# Mutating a minibinder against a DUF1934 protein

The target is a DUF1934 domain-containing protein from Eubacteriales.

Target sequence: MEENVKISIVGMQESADGDAVEMITTGQYREKDGKLYLSYIDNLLDTENPVKTLIKADGDLVSIIRYGQKNTHLLFEKGVSHIVPYETPFGYMEVISHTQDVSLTPLEGGFDLKIDYQIELNRSDLGRNQLHVVAVPLKKDGSV

Starting binder: MKKRYRIKKFPDFFYRAIKIFEKRFEEAYKELKESGKLTEEIYKQMYPNFYYFAYDFFNLIIR

Predicted complex (target, then binder):
Amino acid sequence: MEENVKISIVGMQESADGDAVEMITTGQYREKDGKLYLSYIDNLLDTENPVKTLIKADGDLVSIIRYGQKNTHLLFEKGVSHIVPYETPFGYMEVISHTQDVSLTPLEGGFDLKIDYQIELNRSDLGRNQLHVVAVPLKKDGSV
Amino acid sequence: MKKRYRIKKFPDFFYRAIKIFEKRFEEAYKELKESGKLTEEIYKQMYPNFYYFAYDFFNLIIR
């Protein structure tokens, strides 16, 4: 059974300024066969071509899948490096993620997910990042 | 409280990514030009909006 959830997504990059990118949106949450699924639509980049994102948590293995003009699949597992091709009109580039930690805390009707990772693009280091995703049920009056 | 969010300032990561995309494009352009395979049509199709690709990549990795 899918549930409507409020989703807070915060991306923090290693920086002297300490800047963070935050998005608050809504989406769908589901539990199935011991796995947690979160989906939402993002049209920040292109309002005419929205991107659907699916986050799948299978224990300590987390997938983030984006469906748009191109489909991408990122895998995060503590201590593991994952290589993904990134397509451009002038050729492919290599994206490598190095996962330092994955912290998934189940919540009632949602979860709190933190991923600490380092990214390389075409063998150039882009630094350390933290992704923090919190999904909680959209609350109706009378439930509390 | 933030209801909807737009990036007012891109982190340093974004601008570093642009430079990496530029370098990859320059390598591809040089390879095609030196091999004699570069045409006006190919150039038009391969010439990127570097900000778009850096922004798309940024959203892939950070969000």

Every complex here is a computed model, and every binding outcome is a prediction rather than a measurement.

1. What happens to binding if we give the starting binder K2F and A17V? It is predicted to improve. K2, in a loop, has no steady partner, whereas F2 lies against target T25 and T26. In helix 1, V17 turns a glancing contact with target L126 into real packing. The added nonpolar contact may outweigh binder K9's lost salt bridges. This mutant becomes the reference, the design to beat.

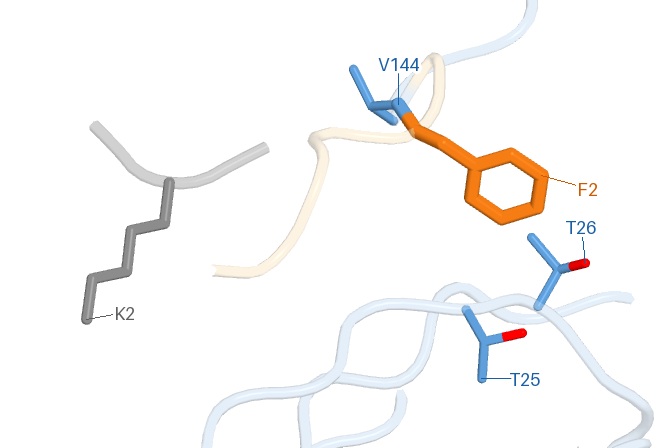
K2F near target T25, T26 and V144, with the old binder overlaid on the new pose (old side chain gray, new orange, target blue). In every panel, a dashed line is a polar contact in that particular model; the text counts only contacts that most of the models share.

2. Is D56L with F57Y a gain-of-affinity change? No, it reduces predicted affinity. In helix 3, L56 gains packing but gives up aspartate's hydrogen bond to target Y86. F57 nestles among target Y86, V95, L121 and L126, while Y57 holds no steady contact, perhaps because its hydroxyl suits that greasy patch poorly.

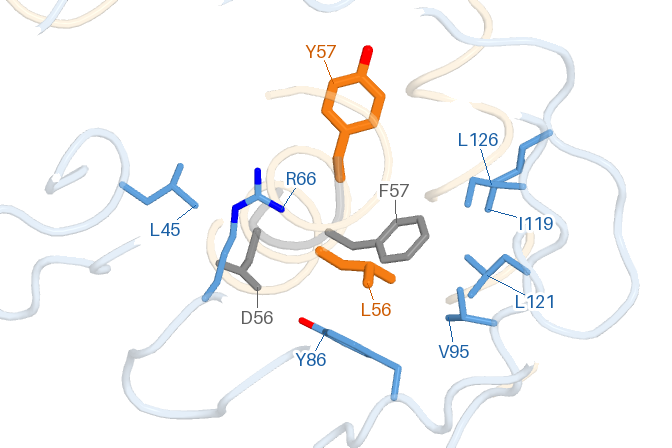
D56L and F57Y with target Y86, V95, L121 and L126.

3. Do F2L, R24D and I62K together hurt or help? They hurt badly in the prediction, leaving no reliable pose. In the reference, F2 rests on target T25 and T26, R24 hydrogen-bonds to the backbone of target F90 and Y92, and I62 touches target V21. Without a trustworthy structure, the loss can't be traced.

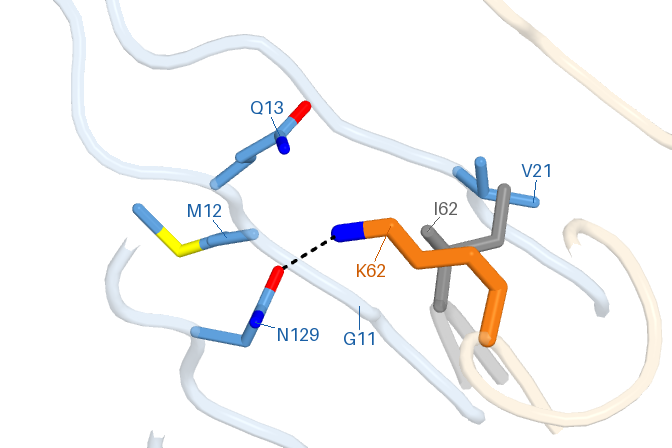
I62K with target G11, Q13 and V21.

4. What if we go with F53I and I62N? Modeled binding improves. Both sit in helix 3. I53 keeps the backbone hydrogen bond to target Y86 but shifts its packing from target Y86, T88 and P89 to F90, while binder P48 settles onto P89 and F90. Position 62 trades target V21 for G11. A better fit against the target's F90 loop may be the reason. This is the new reference.

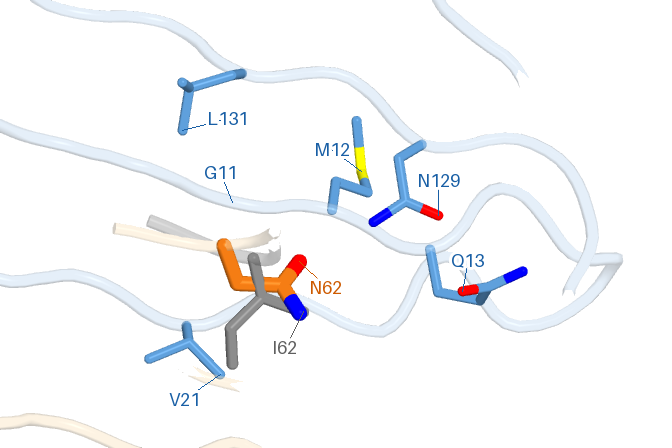
I62N with target G11, V21 and N129.

5. Does pairing F57L with I61L raise affinity? No, predicted affinity falls. L61 reproduces isoleucine's contacts with target Y117 and I119. L57 still touches target Y86 and L121 but no longer reaches V95 or L126, making the missing ring the likelier cause.

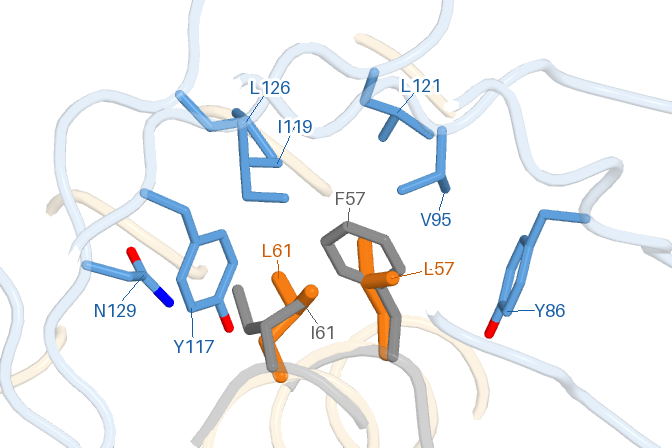
F57L and I61L with target Y86, V95, I119 and L126.

6. Do Y55F and F57V hurt or help binding? They hurt, according to the model. Position 55 leans on target L45 with or without its hydroxyl. V57 keeps only target Y86 from phenylalanine's partners, so it is probably too short to fill the site.

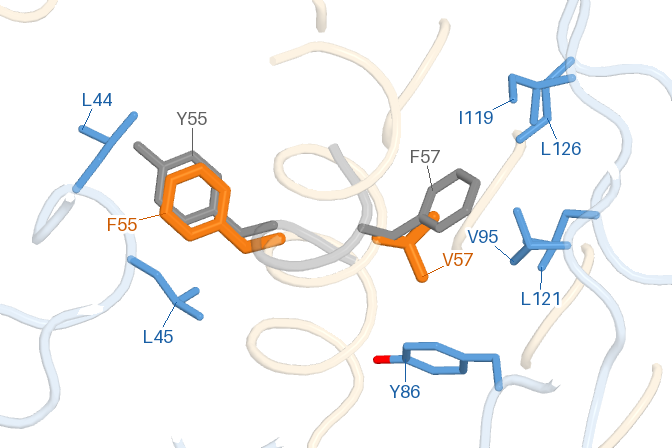
Y55F and F57V with target L45, Y86 and V95.

7. What happens with Y5V, K8Y and L60F? Predicted binding gets weaker. Positions 5 and 8, in the binder's strand, make little steady contact before or after. F60 exchanges target R66 for V95, and binder I53 loses its backbone hydrogen bond to target Y86. These shifts single out no cause.

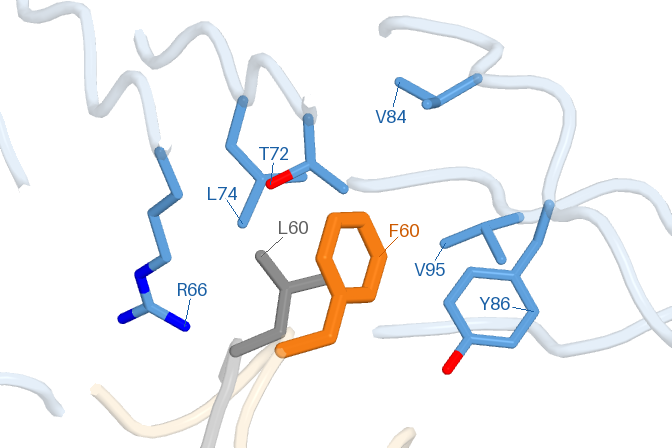
L60F with target R66, T72, L74 and V95.

8. Do F25Y and F58S bring a gain in affinity? No, computed affinity drops. In helix 1, Y25 meets target F90 just as phenylalanine does. In helix 3, F58 covers target V21, but the small, polar S58 finds no lasting partner. Losing that hydrophobic cover is a plausible cost.

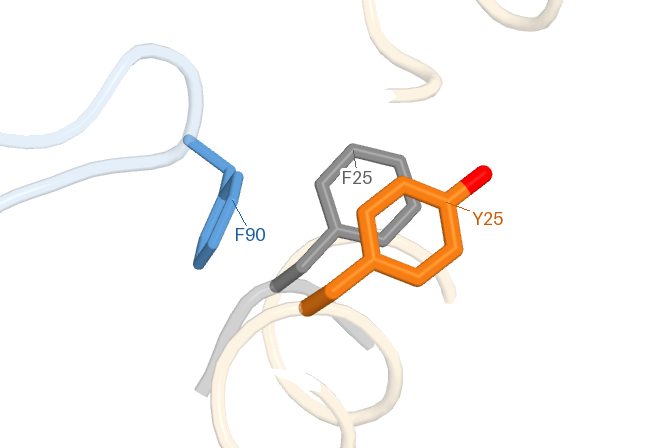
F25Y beside target F90.

9. Does M1I with A28M hurt or help? It is predicted to hurt a great deal. Position 1 loses only a faint touch on target I24 and T25. M28, in helix 1, presses on target F90, which alanine merely grazes, but binder M46 loses F90 and P48 loses target P89. The longer side chain may crowd its neighbors off this loop.

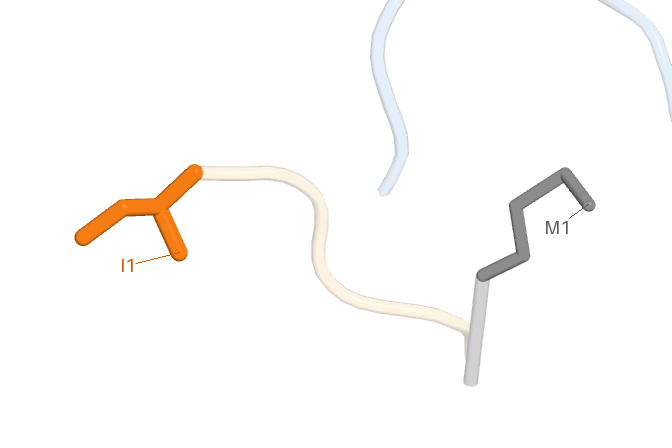
M1I, with the old binder overlaid on the new pose and no target residue close enough to draw.

10. How does binding respond to K3Y and I53K? It weakens in the model. K3 barely reaches target E22, and Y3 only brushes I24 and T25. K53 leaves target F90 for Y86, T88 and P89 and hydrogen-bonds to the E87 backbone, while binder F10 loses target A20 and V21. With gains and losses mixed, the contacts offer no clear explanation.

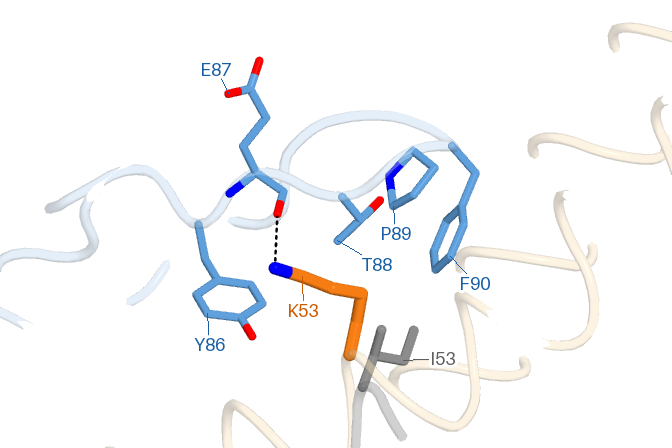
I53K with target Y86, E87, T88, P89 and F90.

11. Is the trio F50L, L60F and I61A an affinity gain? No, predicted affinity falls sharply. In helix 3, L50 loses a marginal contact with target F90, and F60 again swaps target R66 for V95. A61 keeps the backbone hydrogen bond to target Y117 but cannot reach I119, possibly leaving a hydrophobic gap.

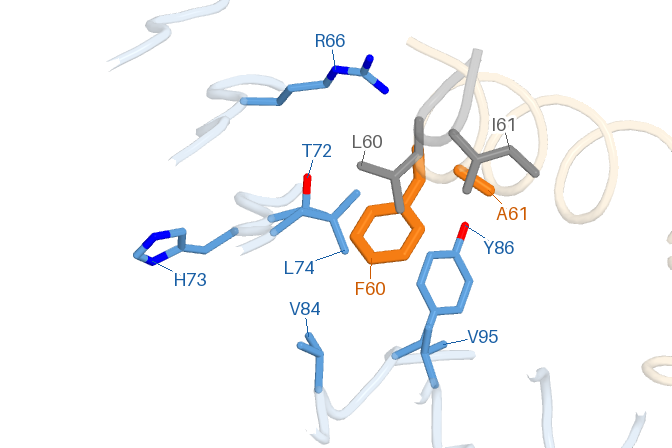
L60F and I61A with target R66, L74, Y86 and V95.

12. Do F2M and R24Y hurt or help? They hurt modeled binding severely. Position 2 touches the target only lightly either way. In helix 1, Y24 retains target F90 and M93, adds N122 and hydrogen-bonds to the Y92 backbone. Yet binder M46 and P48 lose target F90 and P89 respectively, as they do in the A28M mutant. The rigid ring may disturb their fit.

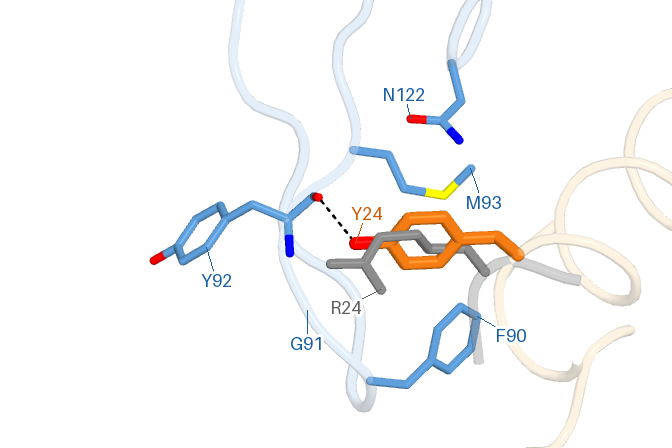
R24Y with target F90, Y92, M93 and N122.

13. What happens if we introduce K3Q, Y29R and N49D? Binding is predicted to improve. Where K3 only skims target E22, the neutral amide of Q3 hydrogen-bonds to target T25 and the I41 backbone, plausibly fastening the binder's strand. Positions 29 and 49 have no steady target contact before or after, though they could act indirectly. All three carry into the new reference.

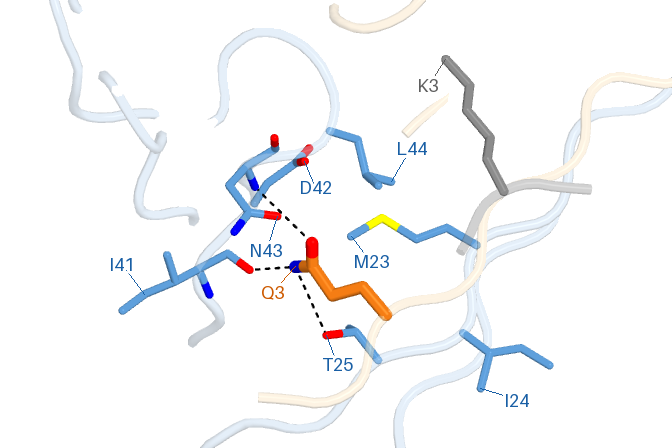
K3Q with target T25 and I41, the old binder overlaid on the new pose.

14. Is I53W with F57L a gain-of-affinity pair? No, it lowers predicted affinity. W53 spreads across target Y86, T88 and P89 while keeping F90. L57 again lets go of target V95 and L126, and the extra aromatic surface at 53 apparently does not compensate.

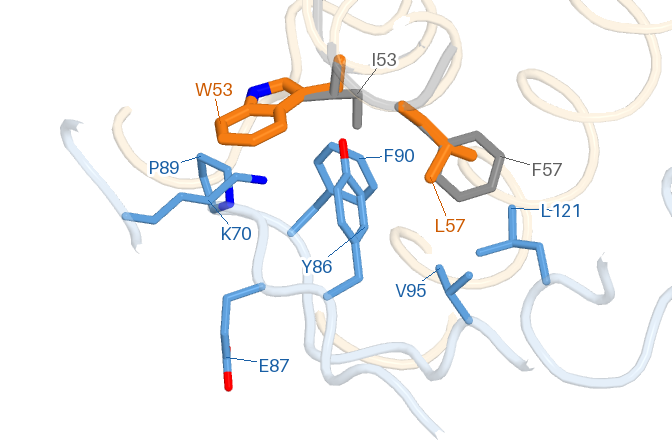
I53W and F57L with target Y86, P89, F90 and V95.

15. Do Y5V, A28K and L60F hurt or help? Neither: predicted binding is roughly unchanged. Position 5 keeps target L44 and moves from V21 to M23, K28 grazes target F90 as alanine does, and F60 trades target R66 for V95. This casts suspicion on K8Y in mutant 7, although the reference has changed since then. The current reference stays.

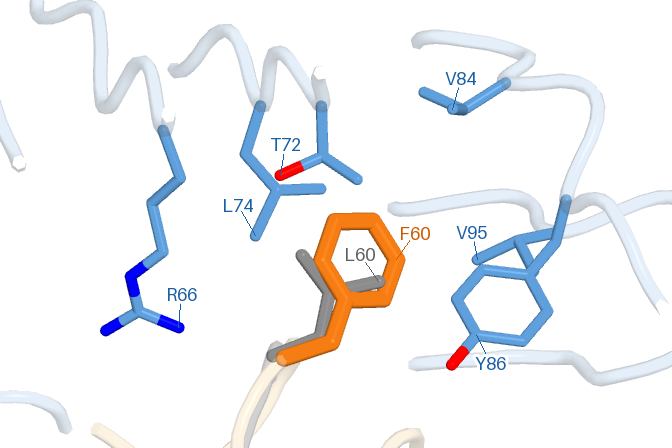
L60F with target R66, L74, Y86 and V95.

16. What happens to binding with A28K and F57L? It gets much weaker in the prediction. K28 still hardly touches target F90. L57 loses target V95 and L126, along with its backbone hydrogen bond to Y86. Since A28K is tolerated in mutant 15, F57L is the stronger suspect.

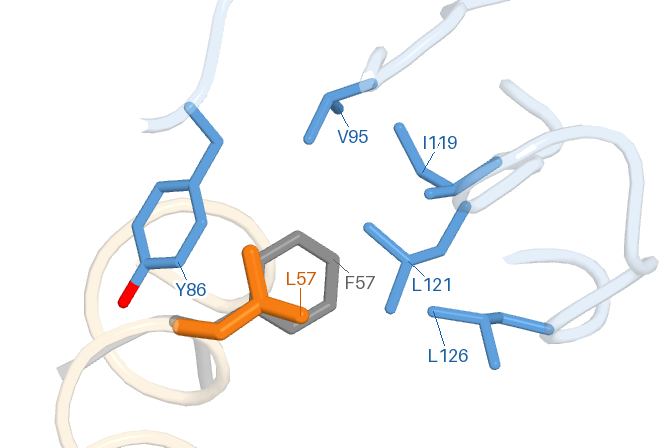
F57L with target Y86, V95, L121 and L126.

The best design is mutant 13, carrying K2F, K3Q, A17V, Y29R, N49D, F53I and I62N. Its modeled interface is confident, and its predicted binding is far better than the starting binder's.

Final binder: MFQRYRIKKFPDFFYRVIKIFEKRFEEARKELKESGKLTEEIYKQMYPDFYYIAYDFFNLINR

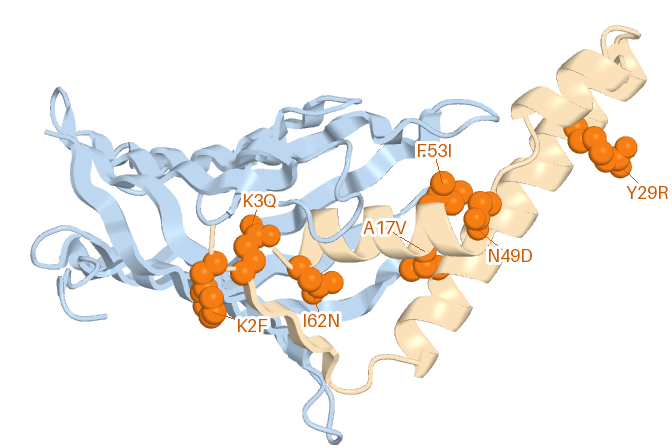
The final complex, target pale blue and binder pale orange, with side chains that differ from the start as orange spheres.

So what does this target want? Mutations always come in groups here, so single-position lessons are inferences. Most consistently, the predictions favor phenylalanine at binder position 57, spanning target Y86, V95, L121 and L126. Every mutant with tyrosine, leucine or valine there fares worse. Nearby, they favor hydrophobic F58 on target V21, I61 on target I119, and polar D56 bonding to target Y86 and K70. Shrinking 58 or 61 looks costly, while 60 can accept leucine or phenylalanine and 62 accepts asparagine.

Around target P89 and F90, the predictions favor the existing fit of binder F21, R24, F25, M46, P48 and I53. More contact is not automatically better there, and methionine at 28 or tyrosine at 24 looks best avoided. Elsewhere, they favor nonpolar V17 against target L126, and a binder strand whose backbone pairs with target A20, E22 and I24, with aromatic F2 and hydrogen-bonding Q3 securing its end.